# A minibinder against a Burkholderiaceae alpha/beta hydrolase fold protein

The target, an alpha/beta hydrolase fold domain-containing protein: MAVSEGGNIAVTLAADPNVPVSATAIWSGAGDWSWRDELWAFMRQACSEESAKDEAECQNVSTRQQFDSRLDEVFLHPSSQLYYSNMTNMYMSDAMTYPKPAYKNIHGKLLVVSGVRDTLIQSSDDFYKKAKQAGVNITYWRIEDMDHSIRKRPELIERSFEWLKQQLQ

The starting 67-residue minibinder: SRLTIEEDRTDDDIHVSVFRFTFGGSRRGDHYAFIVRNLKKPDRYVILVVDDEDFDDDLIEYALKLR

Folding the sequences together gives this model.
């Protein structure tokens, strides 16, 4: 499983005054999110399954304090060793340093398409609220029956491109 | 992080560039940025960023239809 950083990258570009972005689409992600909070929620759910009983990092999710202490160690000692699934300690360390966008600098029109079944849905909700409050021109398609994988929903991919096309008129 | 150009196409008035970003030496950290420009409206860019798991060559064909 990959945590989606694509939204943060897209919004960083949309907040750059030297990039004349007219429209930005973010699928199954957010332009601003807490890596630790999202990973905590993901690990709590993943480690609650019987099949994950022997996963080493699942011993570090009994409390948020244990989890944060473990991530602090990973941040200080990045390596090619796996943290969980296909995520290396180096990837984890890099992801924790990704900068937050300046909402007031976000320009153009944004579309967020996120599924309610996605573990990241709260991050999309929070980003939408913050962006809306900051005066960002943002549209939010919150899809009740979608998980993280928009490619299972080709009609939403088509609708997203149609939306982008309309913003170019 | 590394940035490589994966695709650079023009069809009629639409120019699509696809860049790959790689984090932490793992392909799971790969993301693709589509930068789409209508050459008749050069001050208007469209950006779409896609996770590696959602990338499909068909997305390039969708981007070429943006005008």
């Amino acid at each position: 499983m990959a945590v989606s950083e694509g939204g943060n990258i897209a919004v960083t570009l949309a907040a750059d005054p030297n990039v004349p972005v007219s429209a930005t689409a973010i699928w199954s992600g957010a332009g601003d999110w807490s890596w630790r909070d999202e990973l905590w929620a993901f690990m709590r759910q993943a480690c609650s399954e019987e099949s994950a009983k022997d996963e080493a990092e699942c011993q570090n999710v009994s409390t948020r304090q244990q989890f944060d202490s473990r991530l602090d160690e990973v941040f200080l000692h990045p390596s090619s060793q796996l943290y969980y699934s296909n995520m290396t300690n180096m990837y984890m360390s890099d992801a924790m340093t990704y900068p937050k966008p300046a909402y007031k600098n976000i320009h153009g029109k944004l579309l967020v398409v996120s599924g309610v079944r996605d573990t990241l849905i709260q991050s999309s909700d929070d980003f939408y609220k913050k962006a809306k409050q900051a005066g960002v021109n943002i549209t939010y398609w919150r899809i009740e029956d979608m998980d993280h994988s928009i490619r299972k929903r080709p009609e939403l991919i088509e609708r997203s491109f149609e939306w982008l096309k309309q913003q170019l008129q | 992080s590394r940035l490589t150009i994966e695709e650079d196409r023009t069809d009629d008035d639409i120019h699509v560039s696809v860049f790959r970003f790689t984090f932490g030496g793992s392909r799971r950290g790969d993301h693709y940025a589509f930068i789409v420009r209508n050459l008749k409206k050069p001050d208007r860019y469209v950006i779409l960023v896609v996770d590696d798991e959602d990338f499909d060559d068909d997305l390039i064909e969708y981007a070429l239809k943006l005008r």

In the starting model, the binder's fourth strand paired with the target strand around Ala23 and Ala25. On one side lay the target helix carrying Gly6, Ile9 and Leu13; on the other, target Trp27 and the helix bearing Phe161, Leu164 and Leu168. All structures and binding effects described here came from prediction, not laboratory experiments. Each trial modified the baseline, the best design up to that point.

## The Phe161 face and the binder's tail

The first trial, p.Leu48Phe/p.Leu59Asn, was predicted to be very harmful. Both binder leucines had rested against target Trp27 and Phe161, and the variant found no reliable placement. Crowding from the ring or an amide's poor fit to an aromatic surface could each have been responsible.

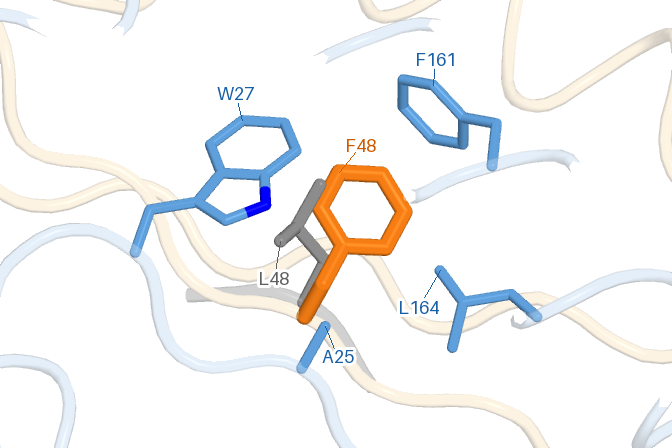
The p.Leu48Phe replacement near target Trp27 and Phe161, with the old side chain gray, the new one orange and target residues blue. In every panel, a dashed line is a polar contact in that particular model; the text counts only contacts that most of the models share.

With p.Lys41Glu/p.Arg67Gln, the design was less likely to bind, by the model, and its pose was uncertain. Binder Lys41 had no stable contact, and Arg67 had bonded to target Gln169 through its backbone, so the contacts offered little explanation. Both replacements made the binder more negative.

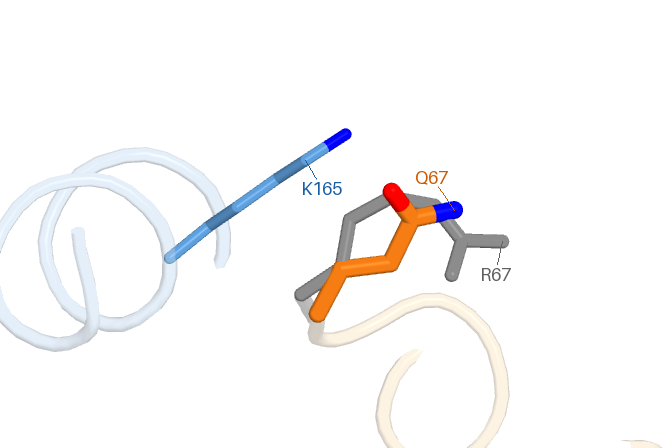
The p.Arg67Gln replacement beside target Lys165.

## The Gly6 helix and the flanks of the paired strand

The p.His31Thr replacement was predicted to be very helpful and entered the baseline. On the binder's third strand, histidine had touched target Glu5 and Gly6 and hydrogen-bonded to the Gly6 backbone. Threonine kept only the packing on Gly6, while binder Tyr45 gained target Val21, and Ile47 gained target Ala10 and Thr24. A smaller, strand-favoring residue perhaps let the sheet settle closer.

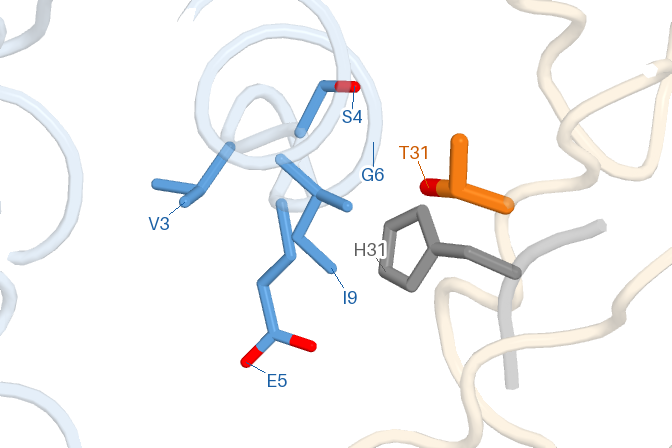
The p.His31Thr replacement beside target Glu5, Gly6 and Ile9.

Next came p.Tyr45Arg/p.Tyr62Arg, which made binding more likely, by the model, and was carried forward. On the fourth strand, binder Arg45 kept Pro20 but gave up the tyrosine's packing on target Val19 and Val21. On the binder's helix, Arg62 stayed against target Phe161 and turned a hydrogen bond with Glu158 into a salt bridge. That charge pairing was a plausible benefit, though neither replacement was tested alone.

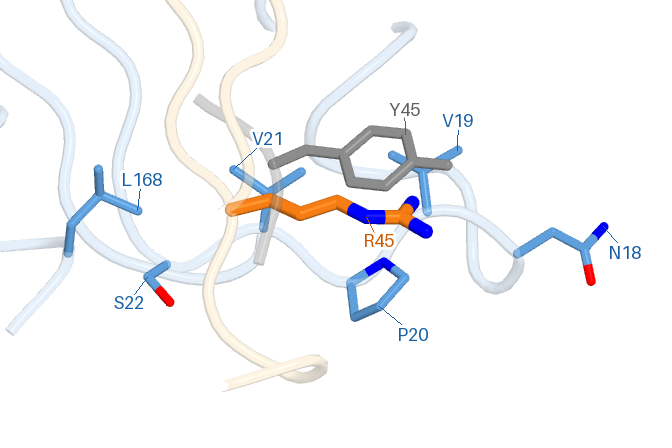
The p.Tyr45Arg replacement near target Val19, Pro20 and Val21.

A large loss of predicted binding followed p.Phe21Asn/p.Val46Pro/p.Arg62Glu: the trio appeared very harmful, leaving no dependable pose. Binder Phe21 had covered target Ile9, Val46 had nestled against target Leu164 and Leu168, and Arg62 had paired with Glu158. Lost hydrophobic cover, a proline within the strand and charge repulsion were all possible causes.

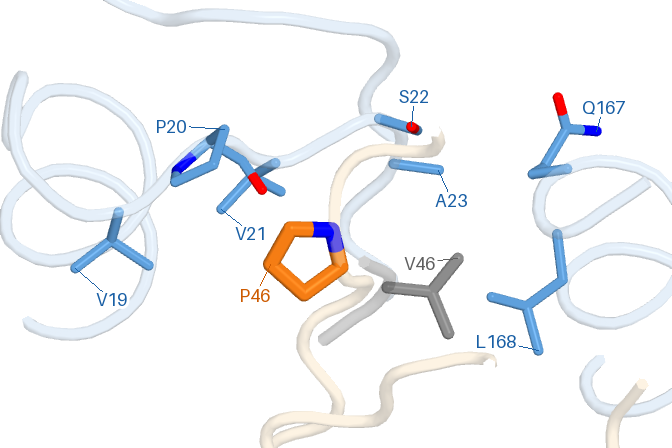
The p.Val46Pro replacement, laid onto the earlier pose, near target Ala23, Gln167 and Leu168.

## Loops and helix at the rim

The model judged p.Phe23Tyr harmless, with no gain, so the baseline stood. In this binder loop, phenylalanine had touched target Glu5, Tyr91, Asp94, Ala95 and Tyr98. Tyrosine retained only Glu5 and Tyr98, suggesting some latitude in how the ring sat.

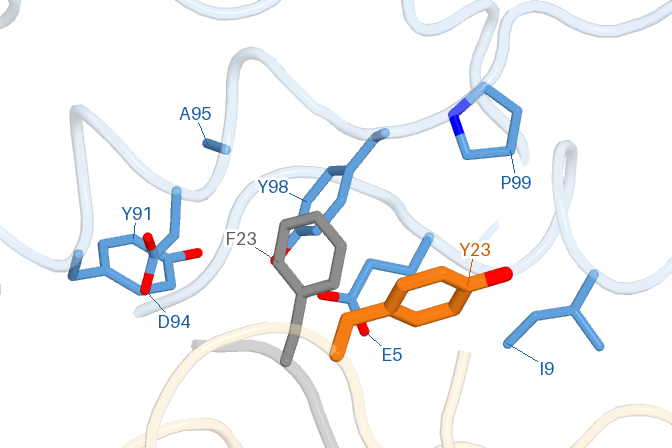
The p.Phe23Tyr replacement among target Glu5, Tyr91 and Tyr98.

After p.Leu66Glu, the design was far less likely to bind, by the model. Near the binder's C-terminus, leucine had lain against target Phe161, Leu164, Lys165 and Leu168; with glutamate, the complex could not be placed with confidence. Despite the lysine, this largely hydrophobic patch probably could not accommodate a carboxylate.

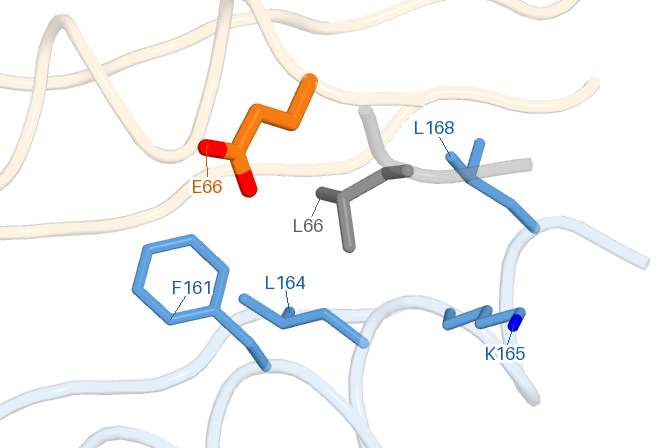
The p.Leu66Glu replacement, laid onto the earlier pose, against target Phe161, Leu164, Lys165 and Leu168.

The p.Arg2Lys/p.Asn38His/p.Leu59Lys combination was predicted to be very harmful and gave no settled pose. Binder Arg2 had leaned on target Tyr98, and Asn38 had only grazed Leu168. As in the first trial, a polar residue displaced binder Leu59 from target Trp27 and Phe161, a suggestive recurrence but never an isolated one.

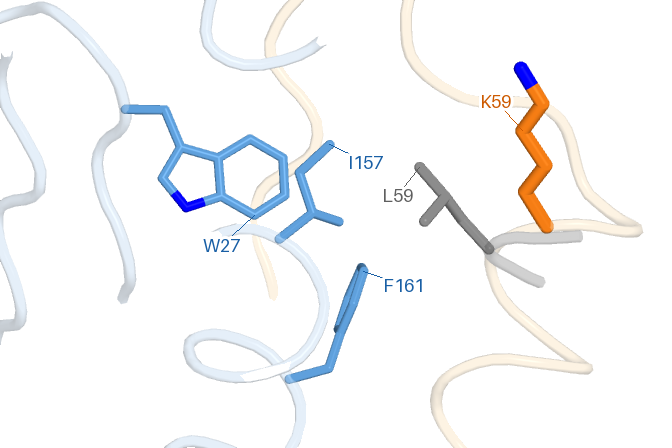
The p.Leu59Lys replacement facing target Trp27, Ile157 and Phe161.

## Along the paired strand

Binding became less likely, by the model, with p.Arg45Glu. Like arginine, glutamate touched target Pro20 and maintained backbone pairing, but the distant salt bridges from binder Glu53 and Asp54 to target Arg151 disappeared. Local contacts did not explain the decline.

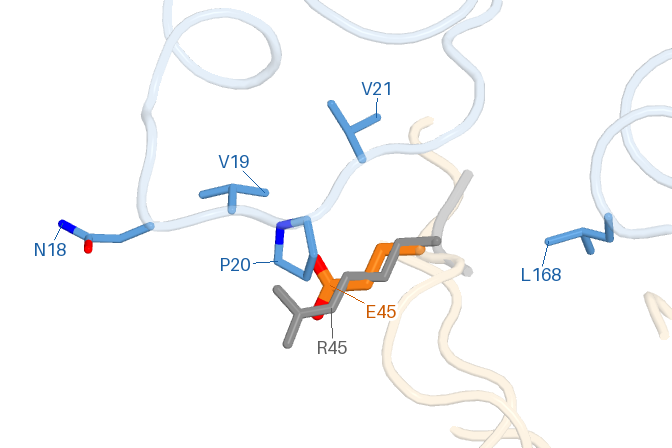
The p.Arg45Glu replacement near target Val19, Pro20 and Val21.

For p.Ile47Tyr/p.Asp54Glu, the prediction was very harmful. Binder Tyr47 preserved isoleucine's backbone pairing and its contacts with target Leu13, Val21 and Thr24. In the following loop, Glu54 lost aspartate's salt bridge to target Arg151 and its hold on Ile150, while bonding to Ser149. The longer acid may have fitted poorly, although the tyrosine's bulk could also have mattered.

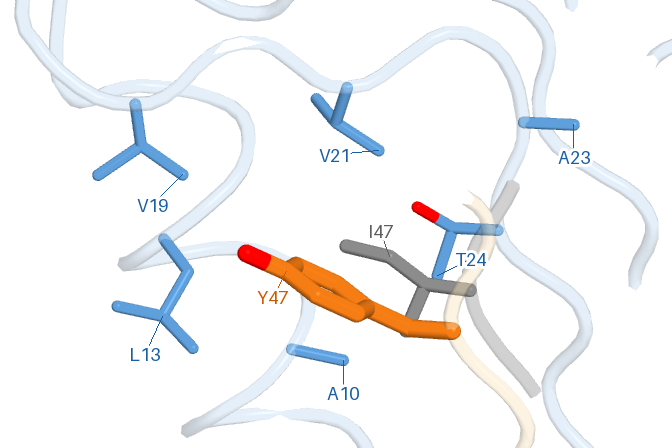
The p.Ile47Tyr replacement among target Leu13, Val21 and Thr24.

On its own, p.Ile47Ser was predicted to be harmless and was not retained. Serine gave up packing on target Leu13 and Val21, hydrogen-bonded to Thr24, and kept the backbone bonds to Ala23 and Ala25. The main chain seemed to matter more here than hydrophobic bulk.

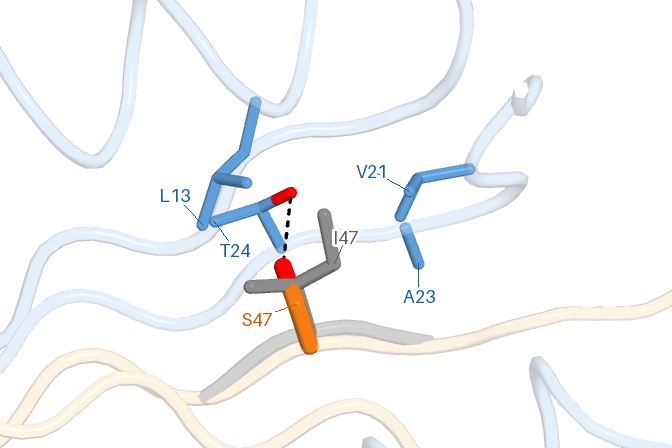
The p.Ile47Ser replacement beside target Val21 and Thr24.

## The Tyr98 and Leu168 edges

Combining p.Phe23Tyr/p.Arg67Tyr left the design much less likely to bind, by the model. Binder Tyr23 kept only target Tyr91 and Tyr98. Where Arg67 had brushed target Lys165 and Gln169, Tyr67 settled on Leu168, and binder Arg44 shifted its hydrogen bonding from target Gln169 to Gln167 and Leu168. Since p.Phe23Tyr alone had been neutral, suspicion fell on the terminal tyrosine or the combination.

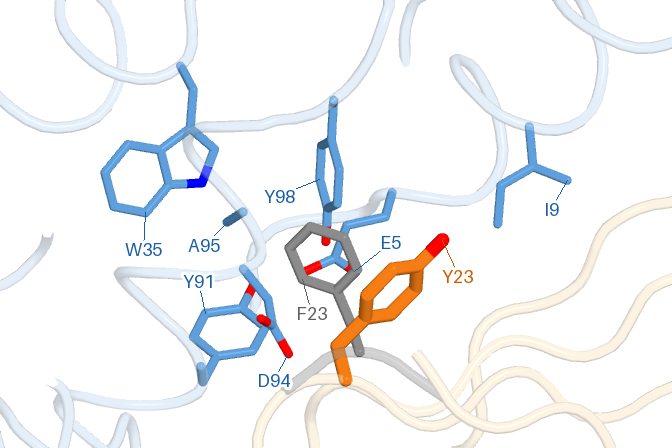
The p.Phe23Tyr replacement near target Glu5, Tyr91 and Tyr98.

## Side chains of the fourth strand and the neighboring loops

The p.Ile47Val replacement left the baseline in place, being harmless in the prediction. Valine no longer reached target Leu13 but kept Val21, Thr24 and the backbone pairing, consistent with serine's tolerance there.

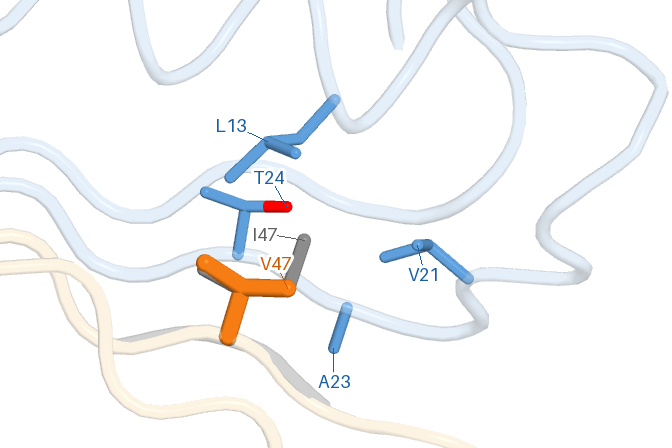
The p.Ile47Val replacement near target Leu13, Val21 and Thr24.

With p.Val46Ile, the design was about as likely to bind, by the model, and the baseline stayed. Isoleucine lost target Gln167 but still met Ala23, Leu164 and Leu168, as might be expected of another branched hydrophobic residue.

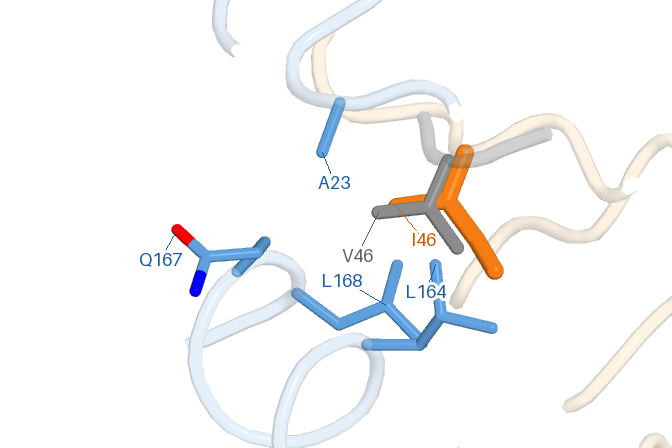
The p.Val46Ile replacement against target Ala23, Leu164 and Leu168.

The prediction for p.Asp51Val was harmful. At the end of the binder's strand, aspartate had hydrogen-bonded to target His148. Valine bonded to it through the backbone instead and touched target Ser28 and Gly29, while binder Leu48 lost target Leu164 and Val49 lost Gly6. Branching here may have nudged the strand out of its seat.

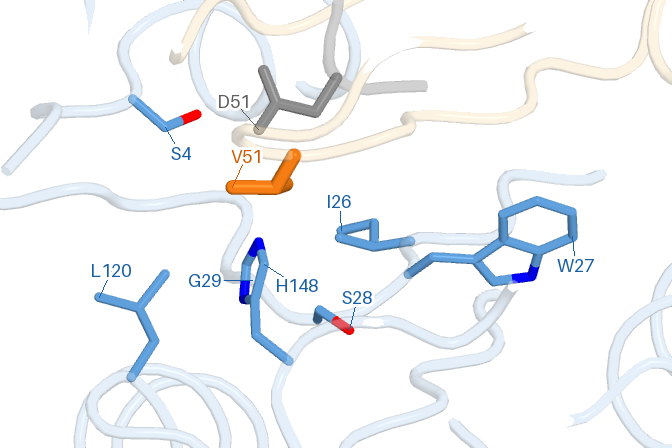
The p.Asp51Val replacement near target Ser28, Gly29 and His148.

The model also rated p.Arg2Leu/p.Asp51Thr harmful. Binder Leu2 lost arginine's contact with target Tyr98, and Thr51 traded His148 for target Trp27 and Ser28. The pose shifted, with binder Phe23 leaving target Asp94, Ala95 and Tyr98. Either replacement could have contributed.

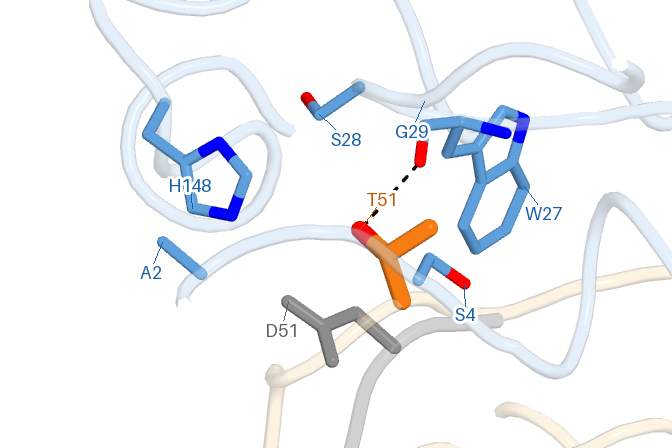
The p.Asp51Thr replacement near target Trp27, Ser28 and His148.

Introducing p.Val46Gln made binding far less likely, by the model. Glutamine formed a backbone bond with target Ser22 but lost valine's packing on Ala23, Leu164, Gln167 and Leu168. Given isoleucine's tolerance, this spot apparently needed a compact hydrophobic side chain.

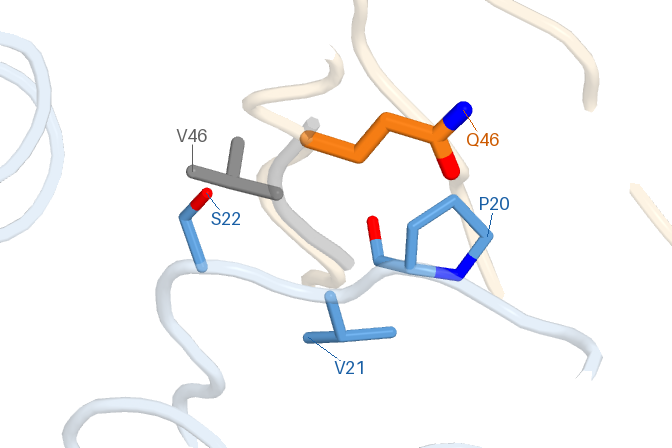
The p.Val46Gln replacement, with the old binder laid onto the new pose, near target Pro20, Val21 and Ser22.

The p.Ser26Gln/p.Asp30Ala/p.Asp51Pro trial was predicted to be helpful and became the baseline. Binder Ser26 had only touched target Tyr91; glutamine kept that contact and reached hydrogen bonds with target Asn86 and Thr88. Position 30 had no stable contact before or after. Binder Pro51 exchanged the His148 bond for packing on target Trp27, so that bond appeared dispensable. The individual contributions remained unresolved.

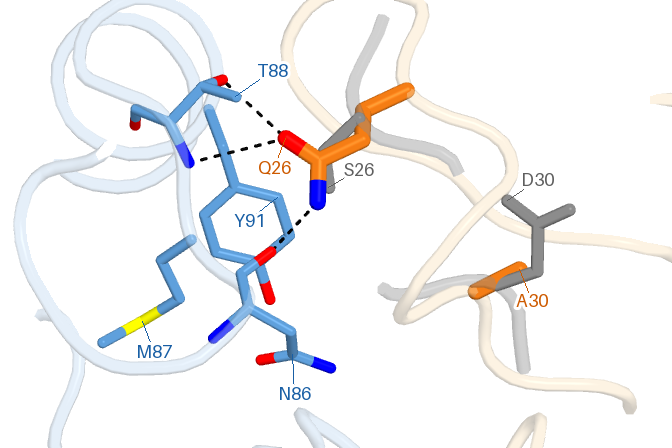
The p.Ser26Gln and p.Asp30Ala replacements near target Asn86, Thr88 and Tyr91.

## The whole interface

The best design carried p.Ser26Gln/p.Asp30Ala/p.His31Thr/p.Tyr45Arg/p.Asp51Pro/p.Tyr62Arg. It had a confidently modelled interface and was predicted to be far more likely to bind than the start.

Its sequence: SRLTIEEDRTDDDIHVSVFRFTFGGQRRGATYAFIVRNLKKPDRRVILVVPDEDFDDDLIERALKLR

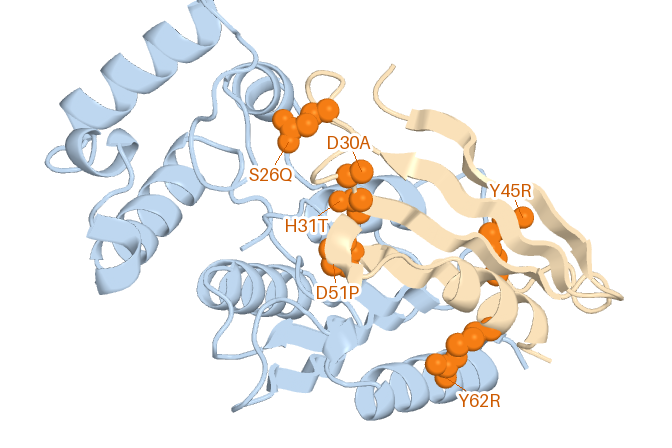
The final complex, with the target pale blue, the binder pale orange and side chains differing from the start as orange spheres.

The predictions favored a binder strand, residues 45 to 49, paired with target Ser22 to Trp27. Beside it, binder Val46, Leu48, Leu59 and Leu66 covered target Trp27, Phe161, Leu164 and Leu168. Position 46 accepted valine or isoleucine, position 47 tolerated smaller residues, and threonine was much preferred to histidine at 31.

Around this core, the favored design had aromatic residues at binder positions 21 and 23, Asp54 against target Ser149 to Arg151, and arginines at 45 and 62, although the Glu158 salt bridge was absent from the final model. Gln26 and Pro51 were supported only as part of a group.

The clearest things to avoid, by the model, were glutamine at binder position 46 and glutamate at 66, followed by glutamate at 45 and valine at 51. Polar residues at 59 and replacements of Arg67 also warranted caution, though they were tested only in combination.